A binder for this site on pyrimidine/purine nucleoside phosphorylase had to recognize a largely polar surface. Its strands and loops offered asparagines, lysines and exposed backbone groups, interrupted by a few hydrophobic side chains. Such groups are well solvated, so a partner must repay the cost of displacing their water.

Target sequence: MSTQFDQVSVIKKANIYFDGKCVSHSVLFADGTKKTIGVIFPSTLKFNTGAAEIMELNAGKCRIRLAGATDWETYEGGQQFNVPANSSFDIETIDTLDYVCHFV

Starting minibinder, 89 residues: NNLSAPKPLSAAEIRAQFENFEEWVREYVEAAPRMDAQEKENFEEQIRRYMASFRKGFAVQSPARKRLKRRLLRRMRRQYRRAVKRVHQ

A model of the two together, with the target as the first chain:
Amino acid sequence: MSTQFDQVSVIKKANIYFDGKCVSHSVLFADGTKKTIGVIFPSTLKFNTGAAEIMELNAGKCRIRLAGATDWETYEGGQQFNVPANSSFDIETIDTLDYVCHFV
Amino acid sequence: NNLSAPKPLSAAEIRAQFENFEEWVREYVEAAPRMDAQEKENFEEQIRRYMASFRKGFAVQSPARKRLKRRLLRRMRRQYRRAVKRVHQ
């Protein structure tokens, strides 16, 4: 995977969630697609999803529980996980996450 | 939806997505007094994205499920409008 995005527009206003525990910026590509790049600090949070997502982790460690699942799954930097559209997931961040969110 | 190709949803799956929306909106209204303006805008943007995503894939549904989704989407929009009005009054 590439370590940088080239020739993109970055939206200056940050996306701030959960009292600052998750902070991201939206990135707009020439083909009209949008991604976010951000950080999630140690916490336990619930995210609701609109579009399906691929969460690409550059660094950190977390546990994920998708809606309807009983068990948690652990992910670290270098891994990714998928979240279905119109759903939710719980995330326990153990070490600060550094991520790219791809909307599918 | 596109972690695999778009596929038809059952009526139960469509209703579950609507119920998740209702729960999320309820949670937002209850939590909103403790949020600053940025947090409110972020949640509202995410709720709008949910409604937009719920609308996508419409064409792959049966006629009956298209009617169900259309009815539930109208209800989502109405509930969202009322919630935003309540939160910002």
């Amino acid at each position: 995977m590439s370590t940088q995005f080239d020739q993109v527009s970055v939206i200056k206003k940050a996306n701030i969630y959960f009292d600052g525990k998750c902070v991201s910026h939206s990135v707009l590509f020439a083909d009209g697609t949008k991604k976010t790049i951000g950080v999630i600090f140690p916490s336990t949070l619930k995210f609701n999803t609109g579009a399906a997502e691929i969460m690409e982790l550059n660094a950190g460690k977390c546990r994920i529980r998708l809606a309807g699942a009983t068990d948690w799954e652990t992910y670290e930097g270098g891994q990714q996980f998928n979240v279905p559209a119109n759903s939710s997931f719980d995330i326990e961040t153990i070490d600060t996450l550094d991520y790219v969110c791809h909307f599918v | 939806n596109n972690l695999s190709a778009p596929k038809p949803l059952s009526a139960a799956e469509i209703r579950a997505q609507f119920e998740n929306f209702e729960e999320w909106v309820r949670e937002y209204v209850e939590a909103a007094p403790r949020m600053d303006a940025q947090e409110k805008e972020n949640f509202e943007e995410q709720i709008r994205r949910y409604m937009a995503s719920f609308r996508k894939g419409f064409a792959v549904q049966s006629p009956a499920r298209k009617r169900l989704k259309r009815r539930l989407l109208r209800r989502m929009r109405r509930q969202y409008r009322r919630a935003v009005k309540r939160v910002h009054q």

All structures and changes in binding described here were computed by a predictive model, and none was measured. Each design was made from the best so far, the incumbent, and compared with it. Substitutions always refer to the binder.

## Design 1: S53Q

S53Q, in helix 2, left the modelled interaction about as strong as before. Serine had hydrogen-bonded to target N86 and the backbone of target G50. Glutamine instead lay against target G50, A51, A85 and N86, and binder E45 lost its salt bridge to target K34. Broader packing may have offset the lost bonds, but serine stayed.

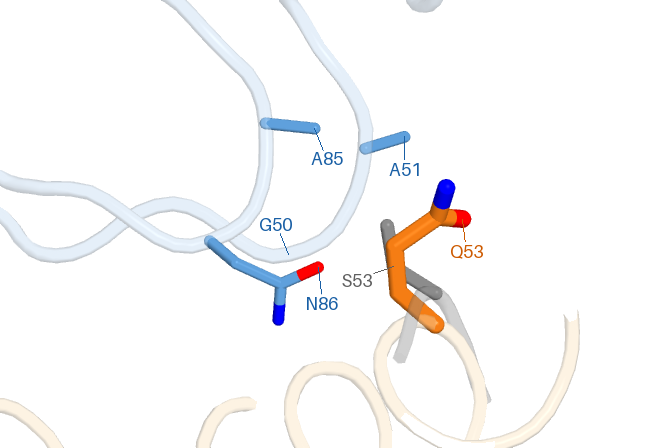
S53Q beside target G50, A51, A85 and N86, with the old side chain gray, the new one orange and target residues blue. These views use one predicted model apiece and draw its polar contacts as dashes; the text counts only contacts that most of the models share.

## Design 2: N42Q

N42Q was predicted to be harmless, though not worth adopting. The longer amide on helix 2 kept the hydrogen bond to the target's I16 backbone and added one to A14, while giving up contact with target Y17. Binder Q38 lost its own bond to A14, so one partner apparently just replaced another.

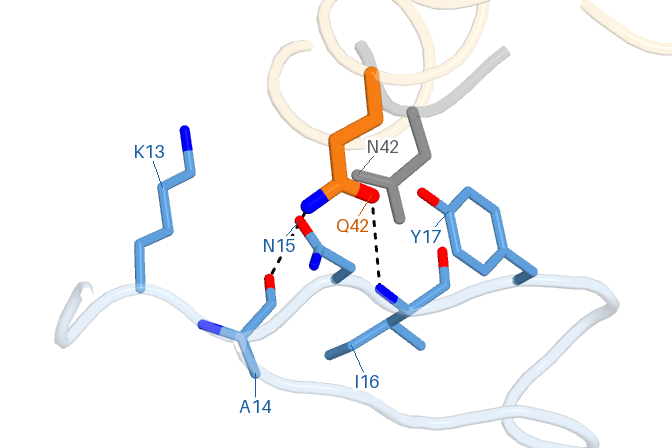
N42Q with target K13 through Y17.

## Design 3: Q38Y and S53T

Together, Q38Y and S53T were disfavored by the calculation. In the incumbent, these helix 2 residues hydrogen-bonded to the target backbone at A14 and G50, respectively. The variant could not be placed reliably, and neither substitution could be blamed alone.

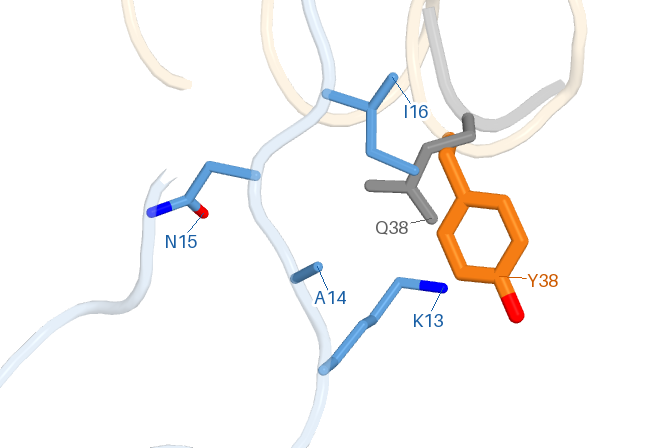
Q38Y with target K13 through I16.

## Design 4: F54L

With F54L, the modelled interaction got weaker. The phenylalanine, on helix 2, had only grazed target N86, and the variant's binding geometry was uncertain. The contacts therefore left the loss unexplained.

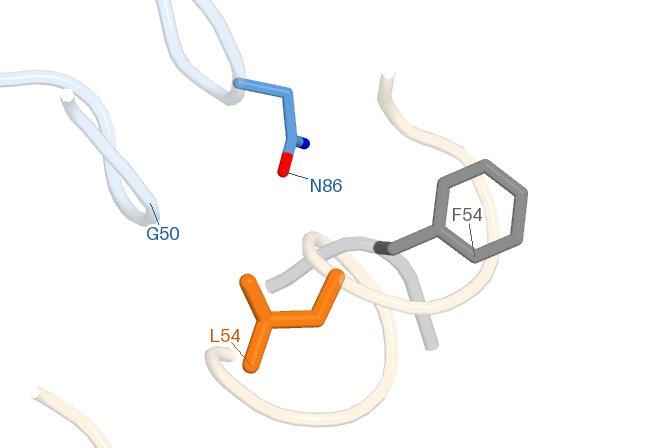
F54L near target G50 and N86.

## Design 5: N1D

N1D made no appreciable difference to predicted binding. Neither residue at the tip of the binder's terminal loop engaged the target consistently, and the starting design remained the incumbent.

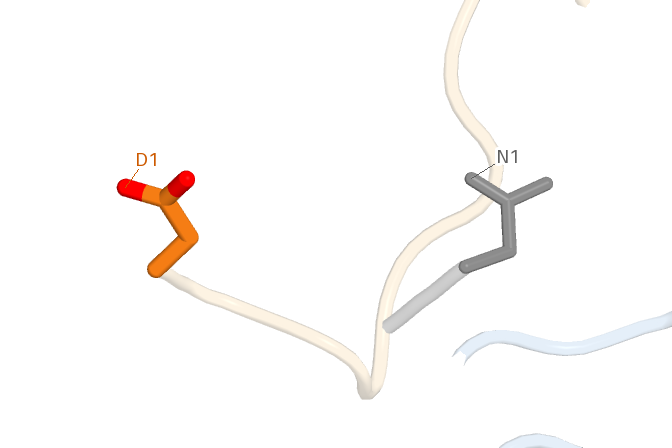
N1D, with the old binder laid onto the new pose and no target residue nearby.

## Design 6: S53F

S53F was predicted to destabilize the complex severely. Phenylalanine lacks the hydroxyl with which serine could bond to target G50 and N86, and its ring may have been too bulky there. No dependable pose emerged to check this inference.

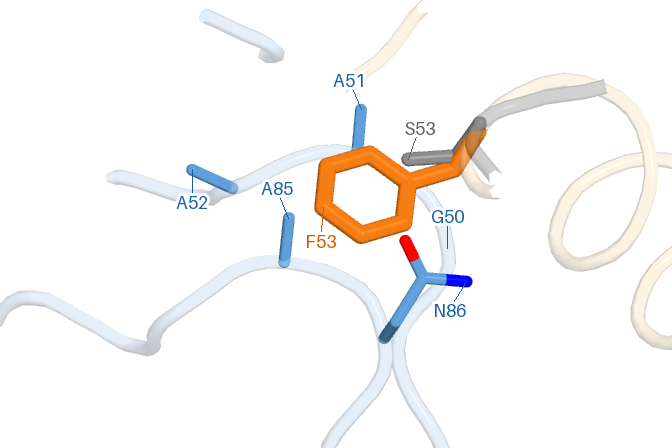
S53F laid onto the earlier pose, with target G50, A51, A52, A85 and N86.

## Design 7: R49D

R49D made the modelled interaction much stronger and gave a new incumbent. Arginine on helix 2 had held a positive charge close to target K34. Aspartate only brushed target K34 and G50, and the salt bridge from binder E45 to K34 disappeared. Relief of repulsion thus seemed a likelier cause than any new bond.

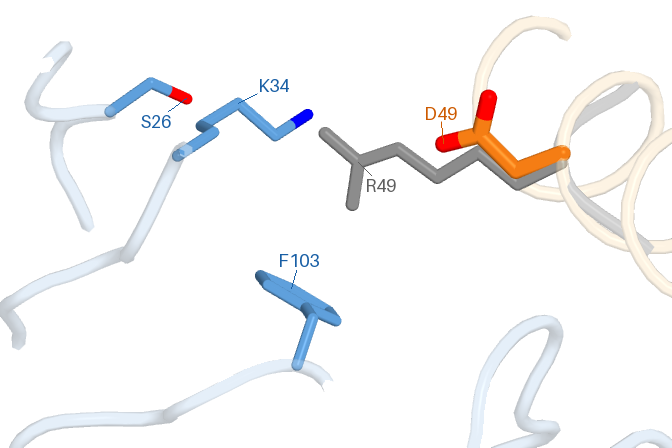
R49D with target S26, K34 and F103.

## Design 8: P6Y

The calculation favored P6Y, which was carried forward with R49D. Proline in the terminal loop had made no lasting contact, whereas tyrosine reached target A85, plausibly covering a small nonpolar patch. Binder Y50 also gained contact with target G50.

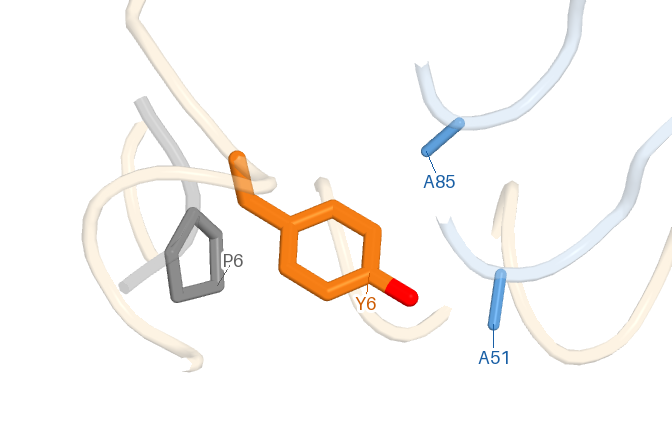
P6Y near target A51 and A85.

## Design 9: Y50F

Y50F greatly weakened the modelled interaction. Tyrosine on helix 2 had rested against target T49, G50 and N86. Phenylalanine kept the hydrogen bond from its own backbone to N86, but lost the bond to N86's backbone and the T49 contact. Binder N20 also lost its bond to target N48. The hydroxyl may have helped seat the ring and its surroundings.

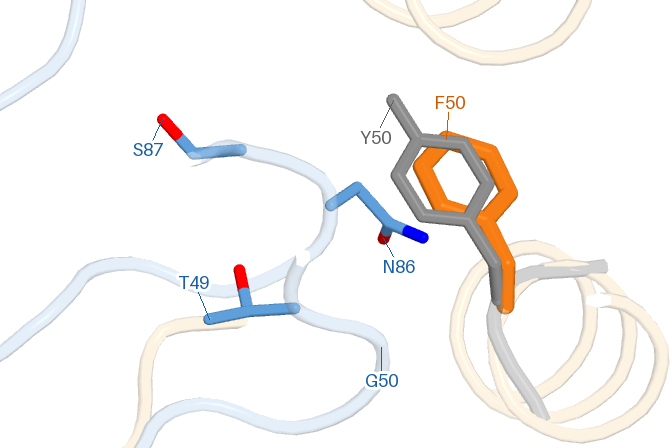
Y50F with target T49, G50, N86 and S87.

## Design 10: Q38V

Q38V was predicted to be harmful. Glutamine had hydrogen-bonded to the target's A14 backbone and touched I16, while valine met only target K13. A short, nonpolar side chain apparently could not replace the amide's reach and bonding.

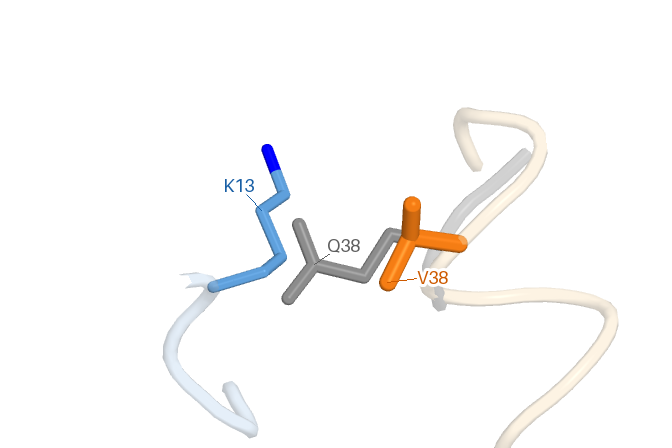
Q38V beside target K13, with the old binder laid onto the new pose.

## Design 11: Q38F

Q38F was disfavored by the calculation. The ring reached target K13 and I16 but made no bond to A14, and binder E23 lost a salt bridge to target K46. Taken with valine, this suggested that packing was a poor exchange for glutamine's hydrogen bond.

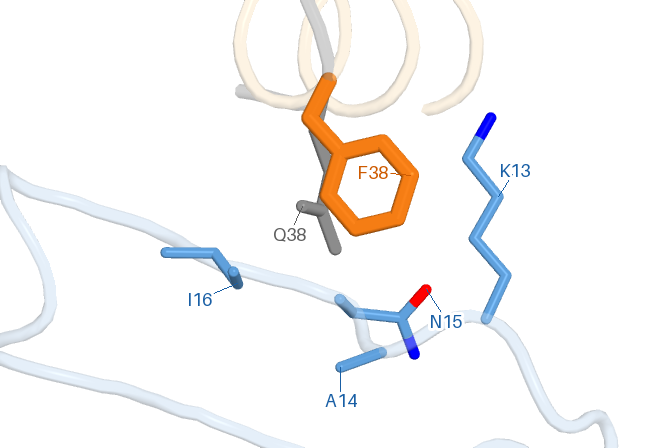
Q38F with target K13 through I16.

## Design 12: D36S and F58I

D36S in a loop and F58I in helix 2 were jointly predicted to stabilize the complex greatly, and both entered the incumbent. Neither position held a persistent target contact before or after. Binder Y50 even lost its contact with target G50 and its bond to the N86 backbone. The contacts did not explain the gain, which may have been indirect and could not be assigned to either substitution.

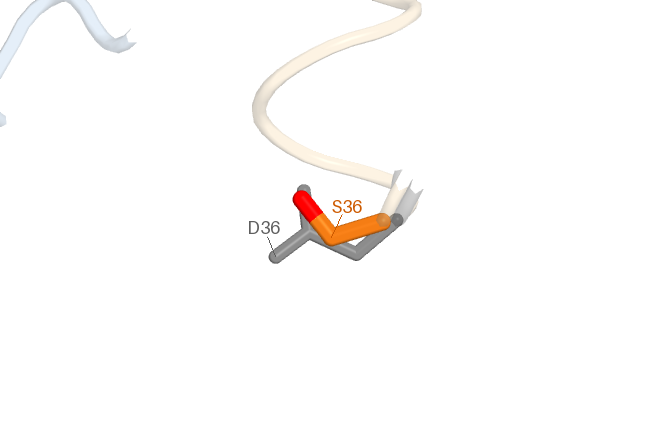
D36S, with no target residue close enough to draw.

## Design 13: E39V

The modelled interaction got weaker with E39V. Glutamate on helix 2 had lain against target Y17 and hydrogen-bonded to the backbone of target F18 and D19. Valine touched only target I16, and binder Q46 lost its bond to Y17. The carboxylate probably served as an acceptor for backbone NH groups, which valine's side chain cannot do.

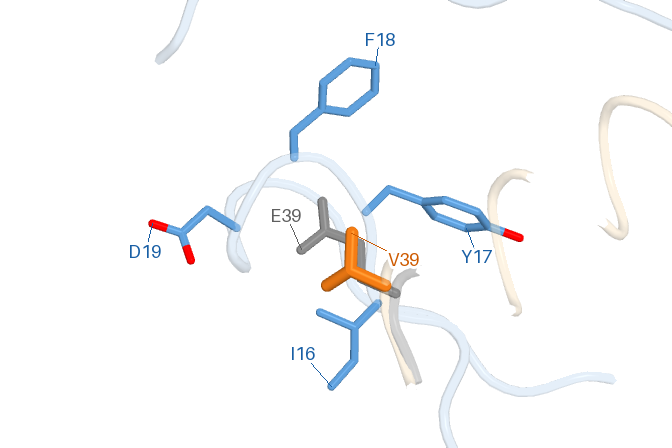
E39V with target I16 through D19.

## Design 14: Y50L

Y50L was strongly disfavored by the calculation. Leucine retained its backbone bond to target N86, but packed against target N48 and T49 instead of T49 and N86. Binder F54 also lost its packing against N86, and binder Q46 its bond to target Y17. A branched aliphatic group seemed a poor substitute for the flat phenol.

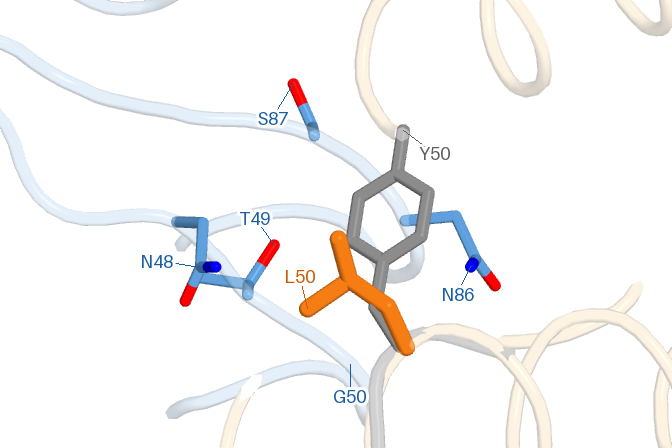
Y50L with target N48, T49, G50, N86 and S87.

## Design 15: D49L

D49L was predicted to be harmless, and aspartate stayed in the incumbent. Leucine made only glancing contact with target K34 and G50, much as aspartate had with G50. That a neutral residue served about equally well supported the inference that R49D had worked mainly by removing arginine.

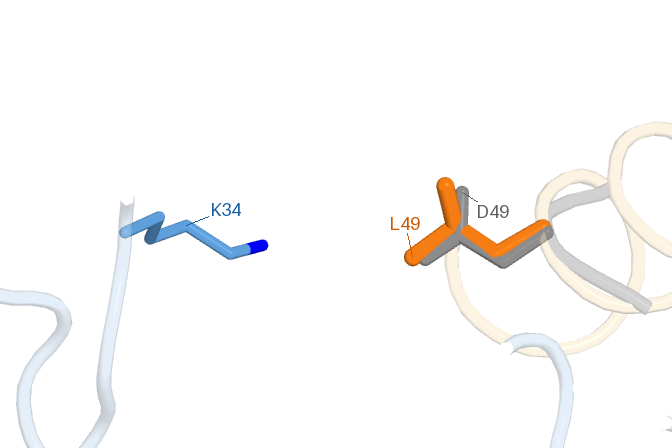
D49L near target K34.

## Design 16: D49Q and Y50S

Combining D49Q with Y50S made the modelled interaction far weaker. Glutamine scarcely met the target. Serine hydrogen-bonded to target N86 but lost the ring's packing against T49 and N86, while binder Y6 parted from target A85. Position 50 was the likelier cause, although neither substitution was tested alone.

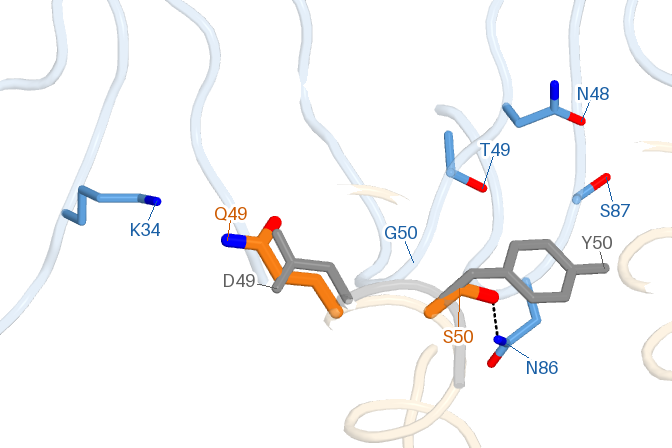
Y50S and D49Q with target K34, N48, T49, G50, N86 and S87.

## Design 17: Y50Q

Y50Q was predicted to destabilize the complex. Glutamine preserved only the bond from its backbone to target N86, and binder E39 lost contacts with target Y17 and F18. Gains elsewhere, including a salt bridge from binder E27 to target K46, apparently did not compensate.

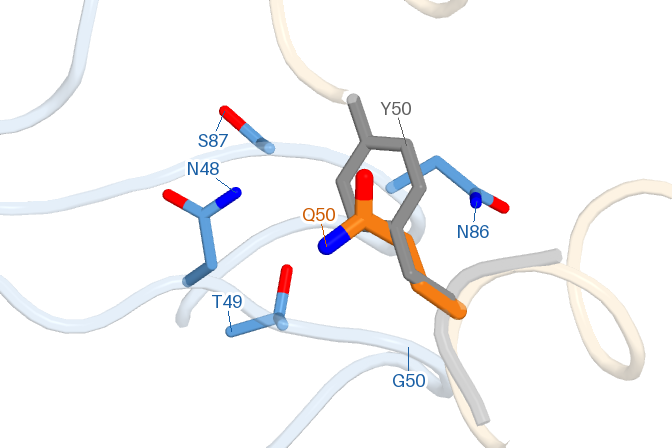
Y50Q with target N48, T49, G50, N86 and S87.

## Design 18: Y50H

Y50H was predicted to be very harmful. Histidine hydrogen-bonded to target N86 and the T49 backbone, but no longer packed against T49. Binder E39 lost contacts with target Y17 and F18 and sat near the like charge of target D19. Extra hydrogen bonds seemingly could not replace tyrosine's fit.

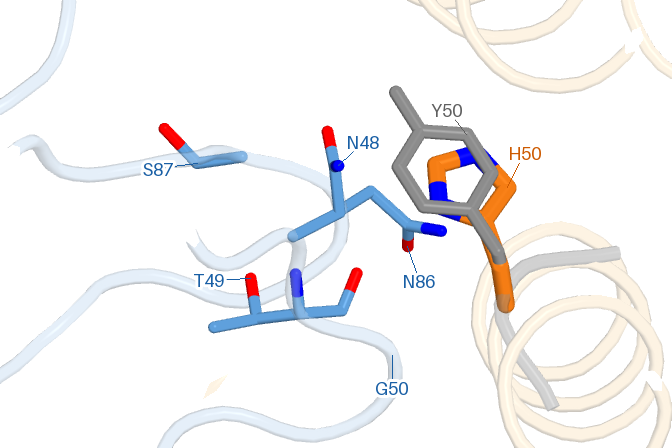
Y50H with target N48, T49, G50, N86 and S87.

## What the predictions favored

Design 12, carrying P6Y, D36S, R49D and F58I, was the best overall, with a confidently modelled interface and far stronger predicted binding than the start.

Final sequence: NNLSAYKPLSAAEIRAQFENFEEWVREYVEAAPRMSAQEKENFEEQIRDYMASFRKGIAVQSPARKRLKRRLLRRMRRQYRRAVKRVHQ

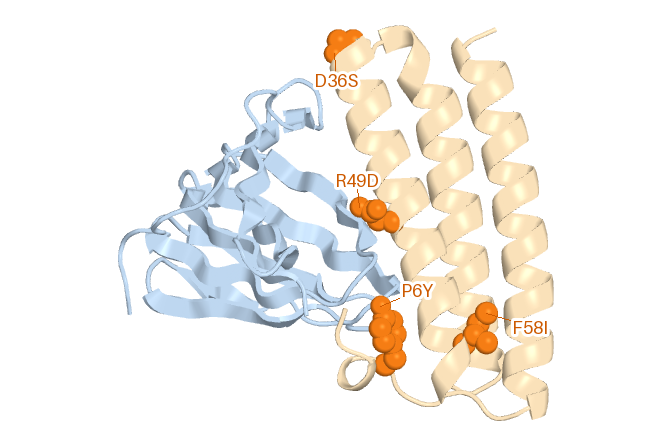
The final complex, with the target pale blue, the binder pale orange and side chains that differ from the start as orange spheres.

The predictions favored a binder whose helix 2 engaged two patches. Along the target's K13 to D19 segment, binder Q38, E39 and N42 supplied polar side chains that bonded to exposed backbone, with F43 and Q46 against target Y17. Position 42 tolerated a longer amide, but the hydrophobic replacements tried at 38 and 39 were disfavored.

Around target T49, G50 and N86, the calculation preferred tyrosine at binder position 50 to every alternative tried, and phenylalanine to leucine at 54. Position 53 accepted serine or glutamine, but not phenylalanine. Binder Q17, N20 and W24 on helix 1 added contacts with target N86 and N48, and tyrosine at loop position 6 extended the interface to target A85. Binder S36 and I58 were favored as a pair, for reasons unresolved.

Binder position 49 could be acidic or neutral. The predictions argued chiefly against a positive charge there, beside target K34, against replacing binder Y50, and against trading hydrogen bonds to the target backbone for hydrophobic bulk.